Side-chain swaps in a nanobody modelled against a DUF6984 protein

The starting design is a nanobody (VHH) that rests mainly through CDR2 and CDR3 on the strands and neighbouring loops of its target, a DUF6984 domain-containing protein from Bacteroidota. All structures and effects on binding here are computed rather than measured, with each verdict resting on how a structure prediction model scores the interface.

Target sequence: MAERREVREEELVLVKHLIQLGGENPSDFELPMMVDDYENAVMGSINFTEPEKSPYKGDIVQVVYRDVDRVPVVITLTKNENNEILDMDFWKKDFSKLQQYPKPEDVQIFNNNGLV

Starting nanobody sequence: QVQLVESGGGLVQAGGSLRLSCAVSGRTSSVQAMGWFRQAPGKEREFVAGIASDGIFTYVADSAKGRFTISRDNAKNSVYLQMDSLKPEDTALYYCAARLRRSLEALALEEGNDYWGQGTQVTVSS

Predicted starting complex, target first:
């Protein structure tokens, strides 16, 4: 089960940056102070809004950076039909534990050109 | 509501191949990730493979790497598990699962999924 907790400052900073990279304004979103992460989850993914309240509408942006072990990590920010942030999903290519959370300057827009 | 129907199971000789299908119906646009689990007799249900709704990002359990491939066909609202080089230990009831949130690492957890199919039996004989 997901475990409800307070959002971390580094997570909020990243979400706001990702909203801007996706061409949207962070002030148009109501960012909750509580998030869910998953027990046994190690890549850093978090859920902001429960899907039964308002379902997925679309992706705001996908970005990529390299963790300190040089493994690529793709981050996808999604929103629901109420224009609330739904998920910030981390996909690390080798499925290993996330070693270092990215700073906003570390990420760049992911252009679906493959991660070999 | 989302409904999942598995098909493609059956009896196959060791070293053979099968392709499982999972047809998705209902509110299909709300599904953000899908995957396959399996349950052998007397064992807990275990994760096999998962795929995000974009069809690009996947995750395959170590026991299936190199032998199983997950894919999806958005036009058919279907997800597939291609199983090659089958072994008797792959004998199990295979379940399709879906979640309304994106994370593949959460998909890999039994409790991370919102919808389940009824399963399709795969039996691999020696």
């Amino acid at each position: 089960m997901a475990e409800r907790r307070e959002v971390r400052e580094e997570e909020l900073v990243l979400v706001k940056h990702l909203i801007q990279l996706g061409g949207e304004n962070p002030s148009d979103f109501e960012l909750p102070m509580m998030v869910d992460d998953y027990e046994n989850a190690v890549m850093g993914s978090i859920n902001f809004t429960e899907p039964e309240k308002s379902p997925y509408k679309g992706d705001i942006v996908q970005v990529v950076y390299r963790d300190v072990d040089r493994v690529p990590v793709v981050i996808t920010l999604t929103k629901n039909e109420n224009n609330e942030i739904l998920d910030m999903d981390f996909w690390k290519k080798d499925f290993s534990k996330l070693q270092q959370y990215p700073k906003p300057e570390d990420v760049q827009i992911f252009n679906n050109n493959g991660l070999v | 509501q989302v409904q999942l129907v598995e098909s493609g199971g059956g009896l196959v000789q060791a070293g053979g191949s099968l392709r499982l299908s999972c047809a998705v119906s209902g509110r299909t646009s709300s599904v953000q990730a899908m995957g396959w689990f399996r349950q052998a007799p007397g064992k807990e249900r275990e994760f096999v493979a998962g795929i995000a709704s974009d069809g690009i990002f996947t995750y395959v359990a170590d026991s299936a790497k190199g032998r199983f491939t997950i894919s999806r066909d958005n036009a058919k609202n279907s997800v597939y598990l291609q199983m090659d080089s089958l072994k008797p230990e792959d004998t199990a009831l295979y379940y399709c699962a879906a979640r309304l949130r994106r994370s593949l690492e959460a998909l890999a957890l039994e409790e991370g999924n919102d919808y389940w199919g009824q399963g399709t039996q795969v039996t691999v004989s020696s």

Residues are numbered sequentially along each chain, with no antibody numbering scheme. In CDR2, F57 lies against target V74, W91 and F110, and the binder's Y59 meets target F95. CDR3 is more polar: its R101 and R102 form salt bridges with target D36 and D59, respectively, while its E105 hydrogen-bonds to the target loop at V42, M43 and S45. Each candidate is made from and compared with the baseline, meaning the best design so far.

The first candidate, T58G/Y59F, changes CDR2, where T58 makes a backbone hydrogen bond to target W91 and the tyrosine rests on target F95. It is inferior by the score. The phenylalanine still meets F95, but the glycine hardly reaches W91. Glycine's flexibility may loosen the backbone pairing, although its effect cannot be separated from the loss of the tyrosine hydroxyl.

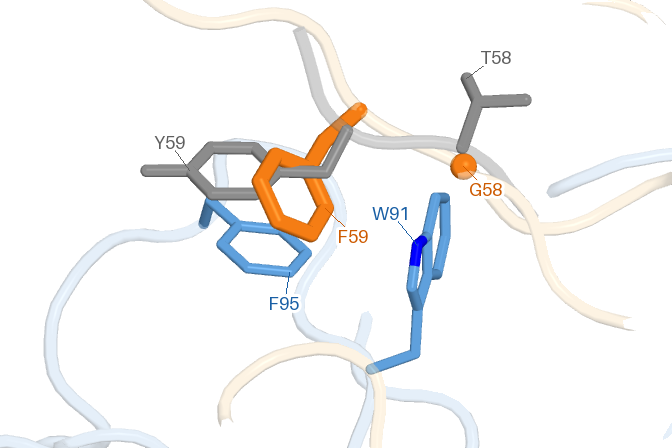
Swaps T58G/Y59F beside target W91 and F95, with old side chains in gray, new ones in orange and target residues in blue. These views use one predicted model apiece and draw its polar contacts as dashes; the discussion ignores those that don't recur across predictions.

L104Q replaces a CDR3 leucine that only grazes target D89 and W91. The score places this candidate below the baseline. The glutamine lies against W91 and makes a backbone hydrogen bond to D89, but binder R102 and E111 lose their hydrogen bonds to target Y56 and M1. The local gains may come at the expense of the rest of the loop's fit.

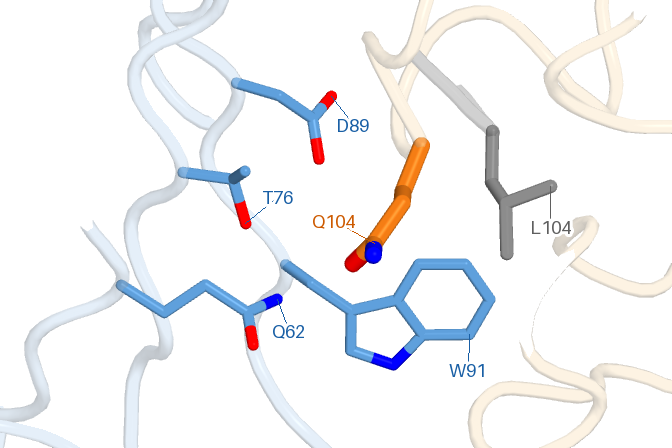
L104Q with target Q62, T76, D89 and W91.

F57P/R101L alters both loops. Binder F57 covers target V74, W91 and F110, while binder R101 pairs with target D36, hydrogen-bonds to N47 and touches P51 and D87. The result is far inferior by the score, and the model cannot place the nanobody with confidence. Proline could distort CDR2, and leucine cannot replace arginine's polar bonds, so either swap could be responsible.

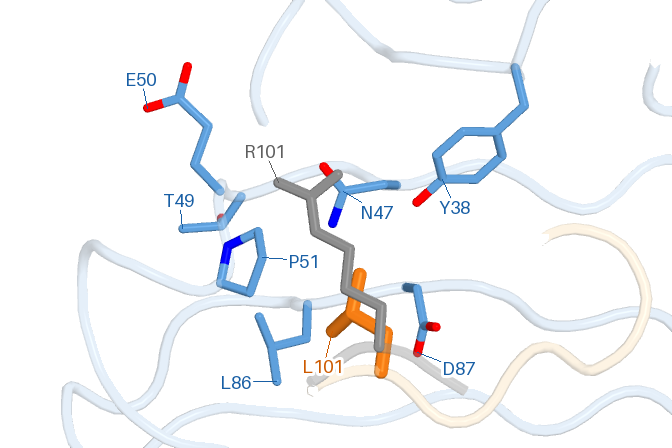
R101L among target Y38, N47, E50, P51 and D87.

R101K keeps the positive charge at the position that engages target D36, N47, P51 and D87. By the score, it is inferior to the baseline. The lysine retains the N47 hydrogen bond, adds another to the backbone of target T49, and pairs with target E50 in place of D36. Next door, binder R102 loses its bond to target Y56, suggesting that conserving charge does not ensure the same seating of the loop.

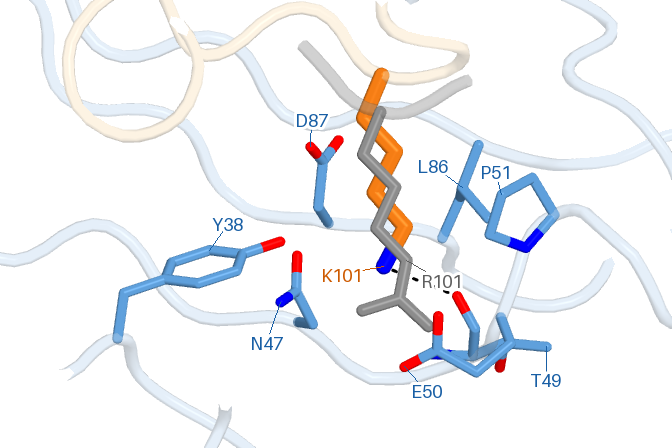
R101K with target N47, T49, E50, P51, L86 and D87.

L100V shortens a CDR3 side chain that leans on target P51. This candidate also scores as inferior. Valine still reaches P51, but the bond between binder R102 and target Y56 is again missing. Branching close to the backbone may nudge the loop out of its preferred shape.

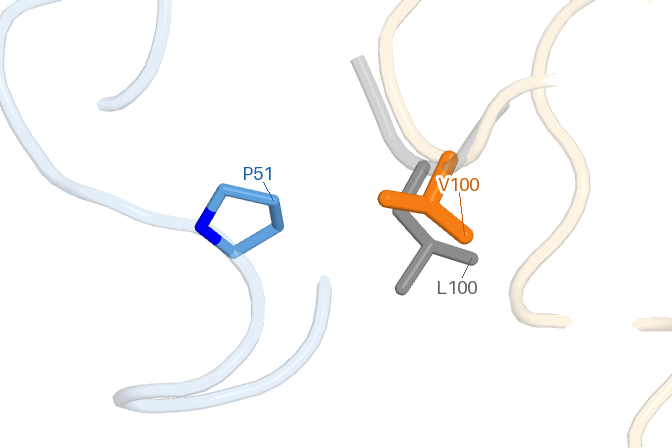
L100V next to target P51.

A52T enlarges a CDR2 residue that has no consistent contact with the target. It is superior by the score and enters the baseline. The threonine makes no steady contact either. Elsewhere, binder R101 gains a salt bridge to target D87 and binder E105 settles against target V42, although binder D54 approaches the like-charged target D59 and binder E111 loses its bond to target M1. An indirect effect on loop positioning is plausible, but these mixed changes do not clearly explain the gain.

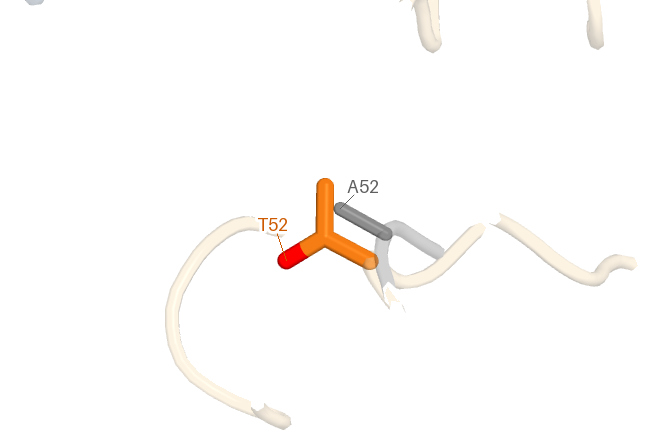
A52T, with no target residue near enough to be drawn.

On the A52T baseline, R102Y replaces an arginine that hydrogen-bonds to target Y56, forms a salt bridge with D59 and lies against D89. The score rates it far inferior, and no reliable binding pose emerges. This acidic part of the target probably calls for a long, positively charged side chain, a role that a neutral ring cannot fill.

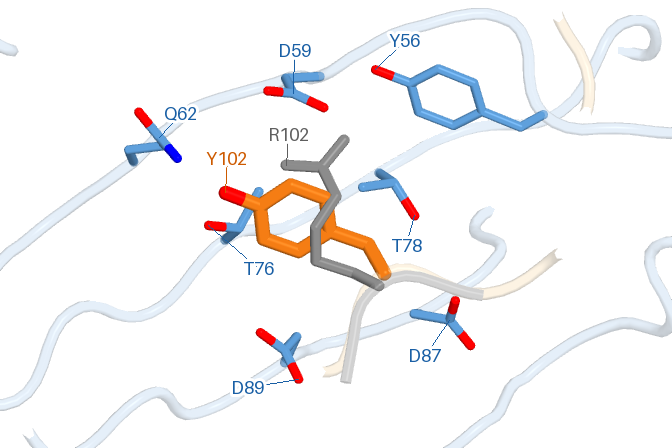
R102Y laid onto the earlier design's pose, with target Y56, D59, D87 and D89.

R101Y/R102N exchanges both arginines. In the current baseline, the first touches target Y38, N47 and P51, bonds to the T49 backbone and pairs with D87, while the second engages target Y56, D59 and D89. This candidate is far inferior by the score, with no dependable placement on the target. Removing positive charge opposite an acidic surface is the likely cause, though the share of each swap is unknown.

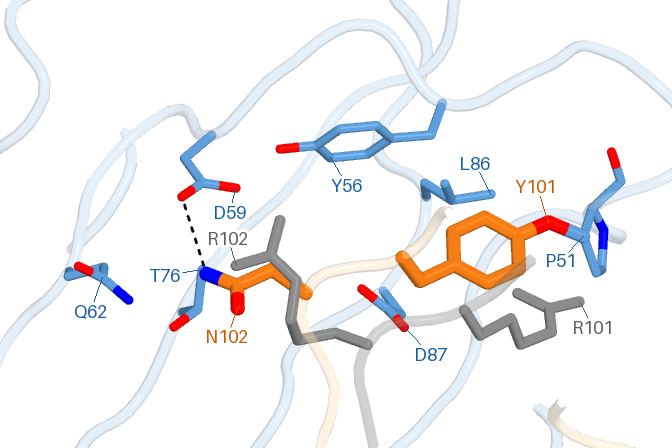
R101Y/R102N with target P51, Y56, D59 and D87.

F57L puts an aliphatic side chain in place of the CDR2 ring that covers target V74, W91 and F110. It proves superior by the score, making A52T/F57L the baseline. Leucine keeps V74 and W91 while giving up F110, and binder R101 moves its salt bridge from target D87 to D36. The patch appears to need no aromatic partner, and the smaller hydrophobic side chain may fit it more easily.

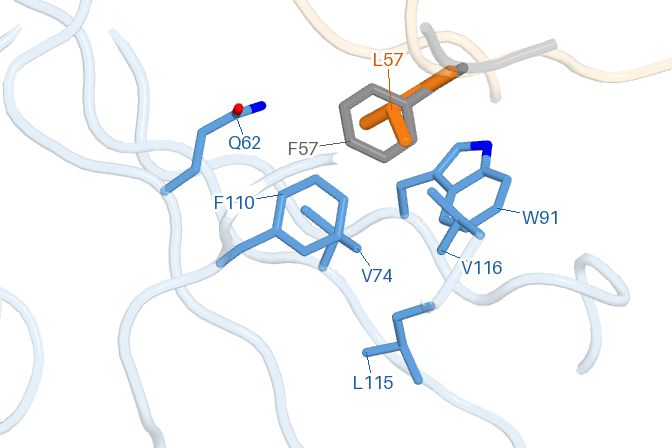
F57L beside target V74, W91 and F110.

Y59V/R102H changes the tyrosine on target F95 together with the arginine that contacts target Y56, D59, D87 and D89. By the score the pair is far inferior, and the nanobody's position becomes uncertain. Histidine is shorter than arginine and mostly uncharged, so the result fits a need for arginine at binder position 102, but the smaller valine may contribute too.

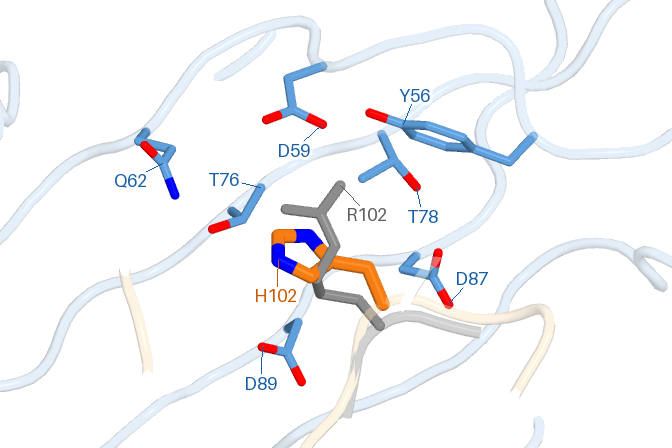
R102H laid onto the earlier design's pose, with target Y56, D59, D87 and D89.

L100Y introduces a larger, aromatic residue where leucine meets target P51. The candidate is inferior by the score. Tyrosine maintains that contact, while binder R101 loses its salt bridge to target D36. Since valine also fell short, leucine's shape may matter for how the neighbouring arginines are presented.

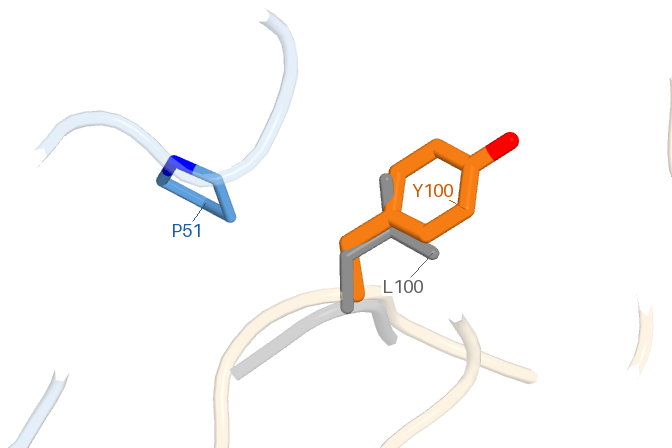
L100Y next to target P51.

R101K/D114H combines two CDR3 swaps. Here the arginine pairs with target D36 and touches Y38, N47 and P51, and the aspartate sits near the like-charged target E52. The score is essentially level with the baseline, and neither swap is kept. Lysine forms a salt bridge with target E50, while histidine only brushes target P51 and E52. Relief of charge repulsion might offset a cost of lysine, but D114H is not tested alone and the baseline has changed since the single R101K swap.

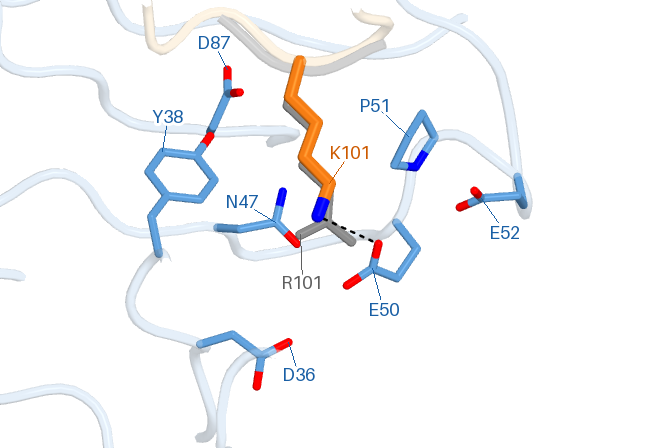
R101K with target D36, Y38, N47, E50, P51 and E52.

Y59W enlarges the CDR2 ring that rests on target F95. It comes out far inferior by the score. Tryptophan still contacts F95, but binder R101 loses its salt bridge to target D36 and binder R102 its hydrogen bond to target Y56. The extra bulk may disturb the seating of CDR3, although the contacts do not fully account for so large a drop.

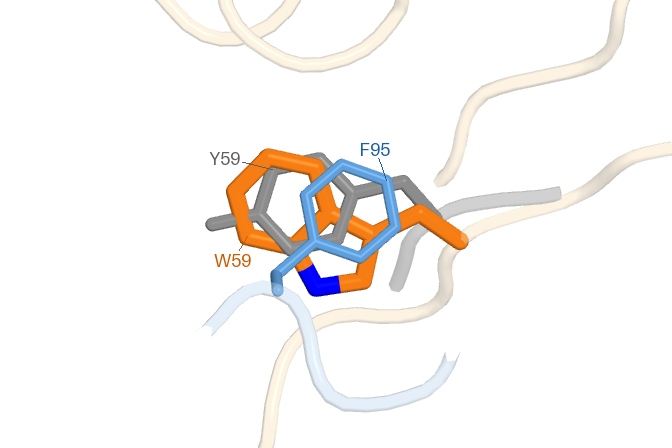
Y59W next to target F95.

R99S/L109Q changes two CDR3 residues that, in this baseline, only skim target Y38 and N40, respectively. The candidate is superior by the score, and both swaps are carried forward. Serine has no lasting target contact, whereas glutamine lies against both Y38 and N40. The pose shifts, bringing framework residue F47 onto target F95, and binder R101 trades its salt bridge with target D36 for contacts with T49 and D87. Glutamine may suit this polar edge, and removing the arginine may leave room for the shift, but neither swap can be credited alone.

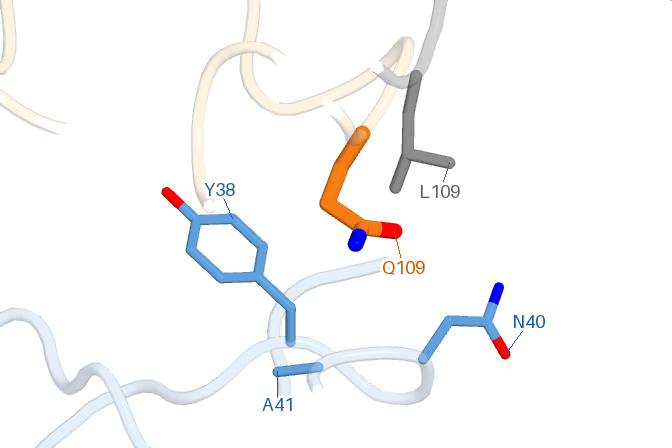
L109Q with target Y38, N40 and A41.

L104V/E105D shortens two adjacent CDR3 side chains. The leucine now rests on target W91 and F95, and the glutamate hydrogen-bonds along the target backbone from V42 to S45 and to the S45 side chain. The score marks this candidate as far inferior. Aspartate keeps the same partners, and valine retains its own while adding target M43 and a backbone bond to D89. However, binder T58 loses its backbone bond to target W91, and binder R101 its links to target T49 and E50. Shorter side chains may preserve local contacts by pulling the nanobody out of position elsewhere, with either swap a possible cause.

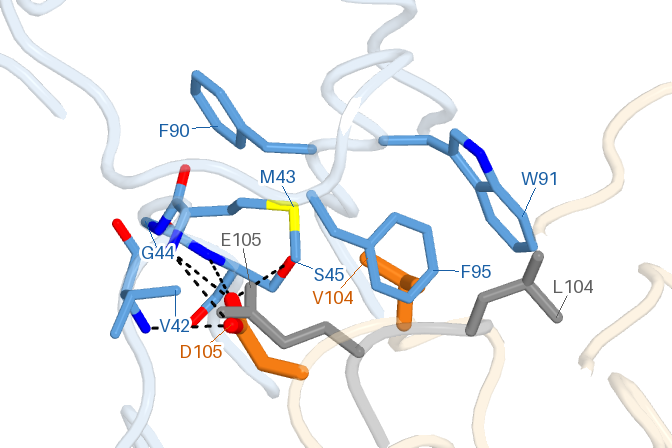
L104V/E105D with target V42, M43, G44, S45, W91 and F95.

The best design overall is A52T/F57L/R99S/L109Q. It is far superior to the start by the score, and its interface is predicted with confidence.

Final nanobody sequence: QVQLVESGGGLVQAGGSLRLSCAVSGRTSSVQAMGWFRQAPGKEREFVAGITSDGILTYVADSAKGRFTISRDNAKNSVYLQMDSLKPEDTALYYCAASLRRSLEALAQEEGNDYWGQGTQVTVSS

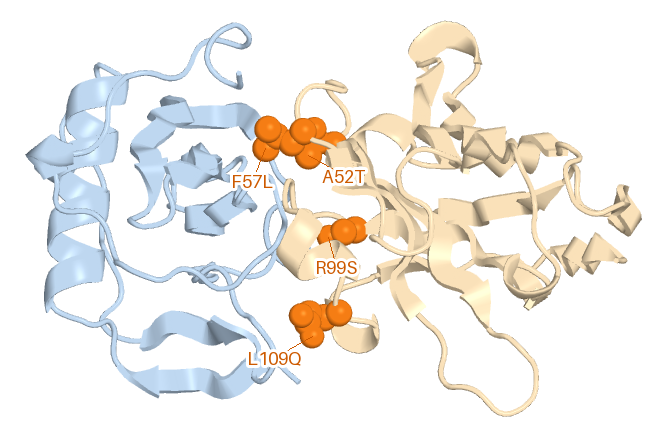
The whole final complex, with the target in pale blue, the nanobody in pale orange and side chains that differ from the start as orange spheres.

Against this target, the predictions favor a binder that brings positive charge to the acidic surface and moderately sized hydrophobic groups to the exposed aromatic residues. In CDR3, they favor R102 facing target D59 and Y56, and R101 near target E50 and D87. Every candidate lacking binder R102 loses a reliable pose, and every one that loses its hydrogen bond to target Y56 scores lower. Leucine is the preferred residue tried at binder position 100, against target P51. Binder L104 on target W91 and F95, and binder E105 along the target's V42 to S45 loop, are best kept together at full length.

In CDR2, the predictions favor L57 against target V74 and W91, T58 with its backbone bond to target W91, and Y59 on target F95. Binder T52 appears to help indirectly, and binder S99 and Q109 help as a pair, with the glutamine meeting target Y38 and N40. The predictions argue against neutral replacements for the paired arginines, tryptophan at binder position 59 and glutamine at 104. They also caution against judging a swap by its own contacts, since several swaps that keep or add local contacts lose polar bonds elsewhere and weaken predicted binding.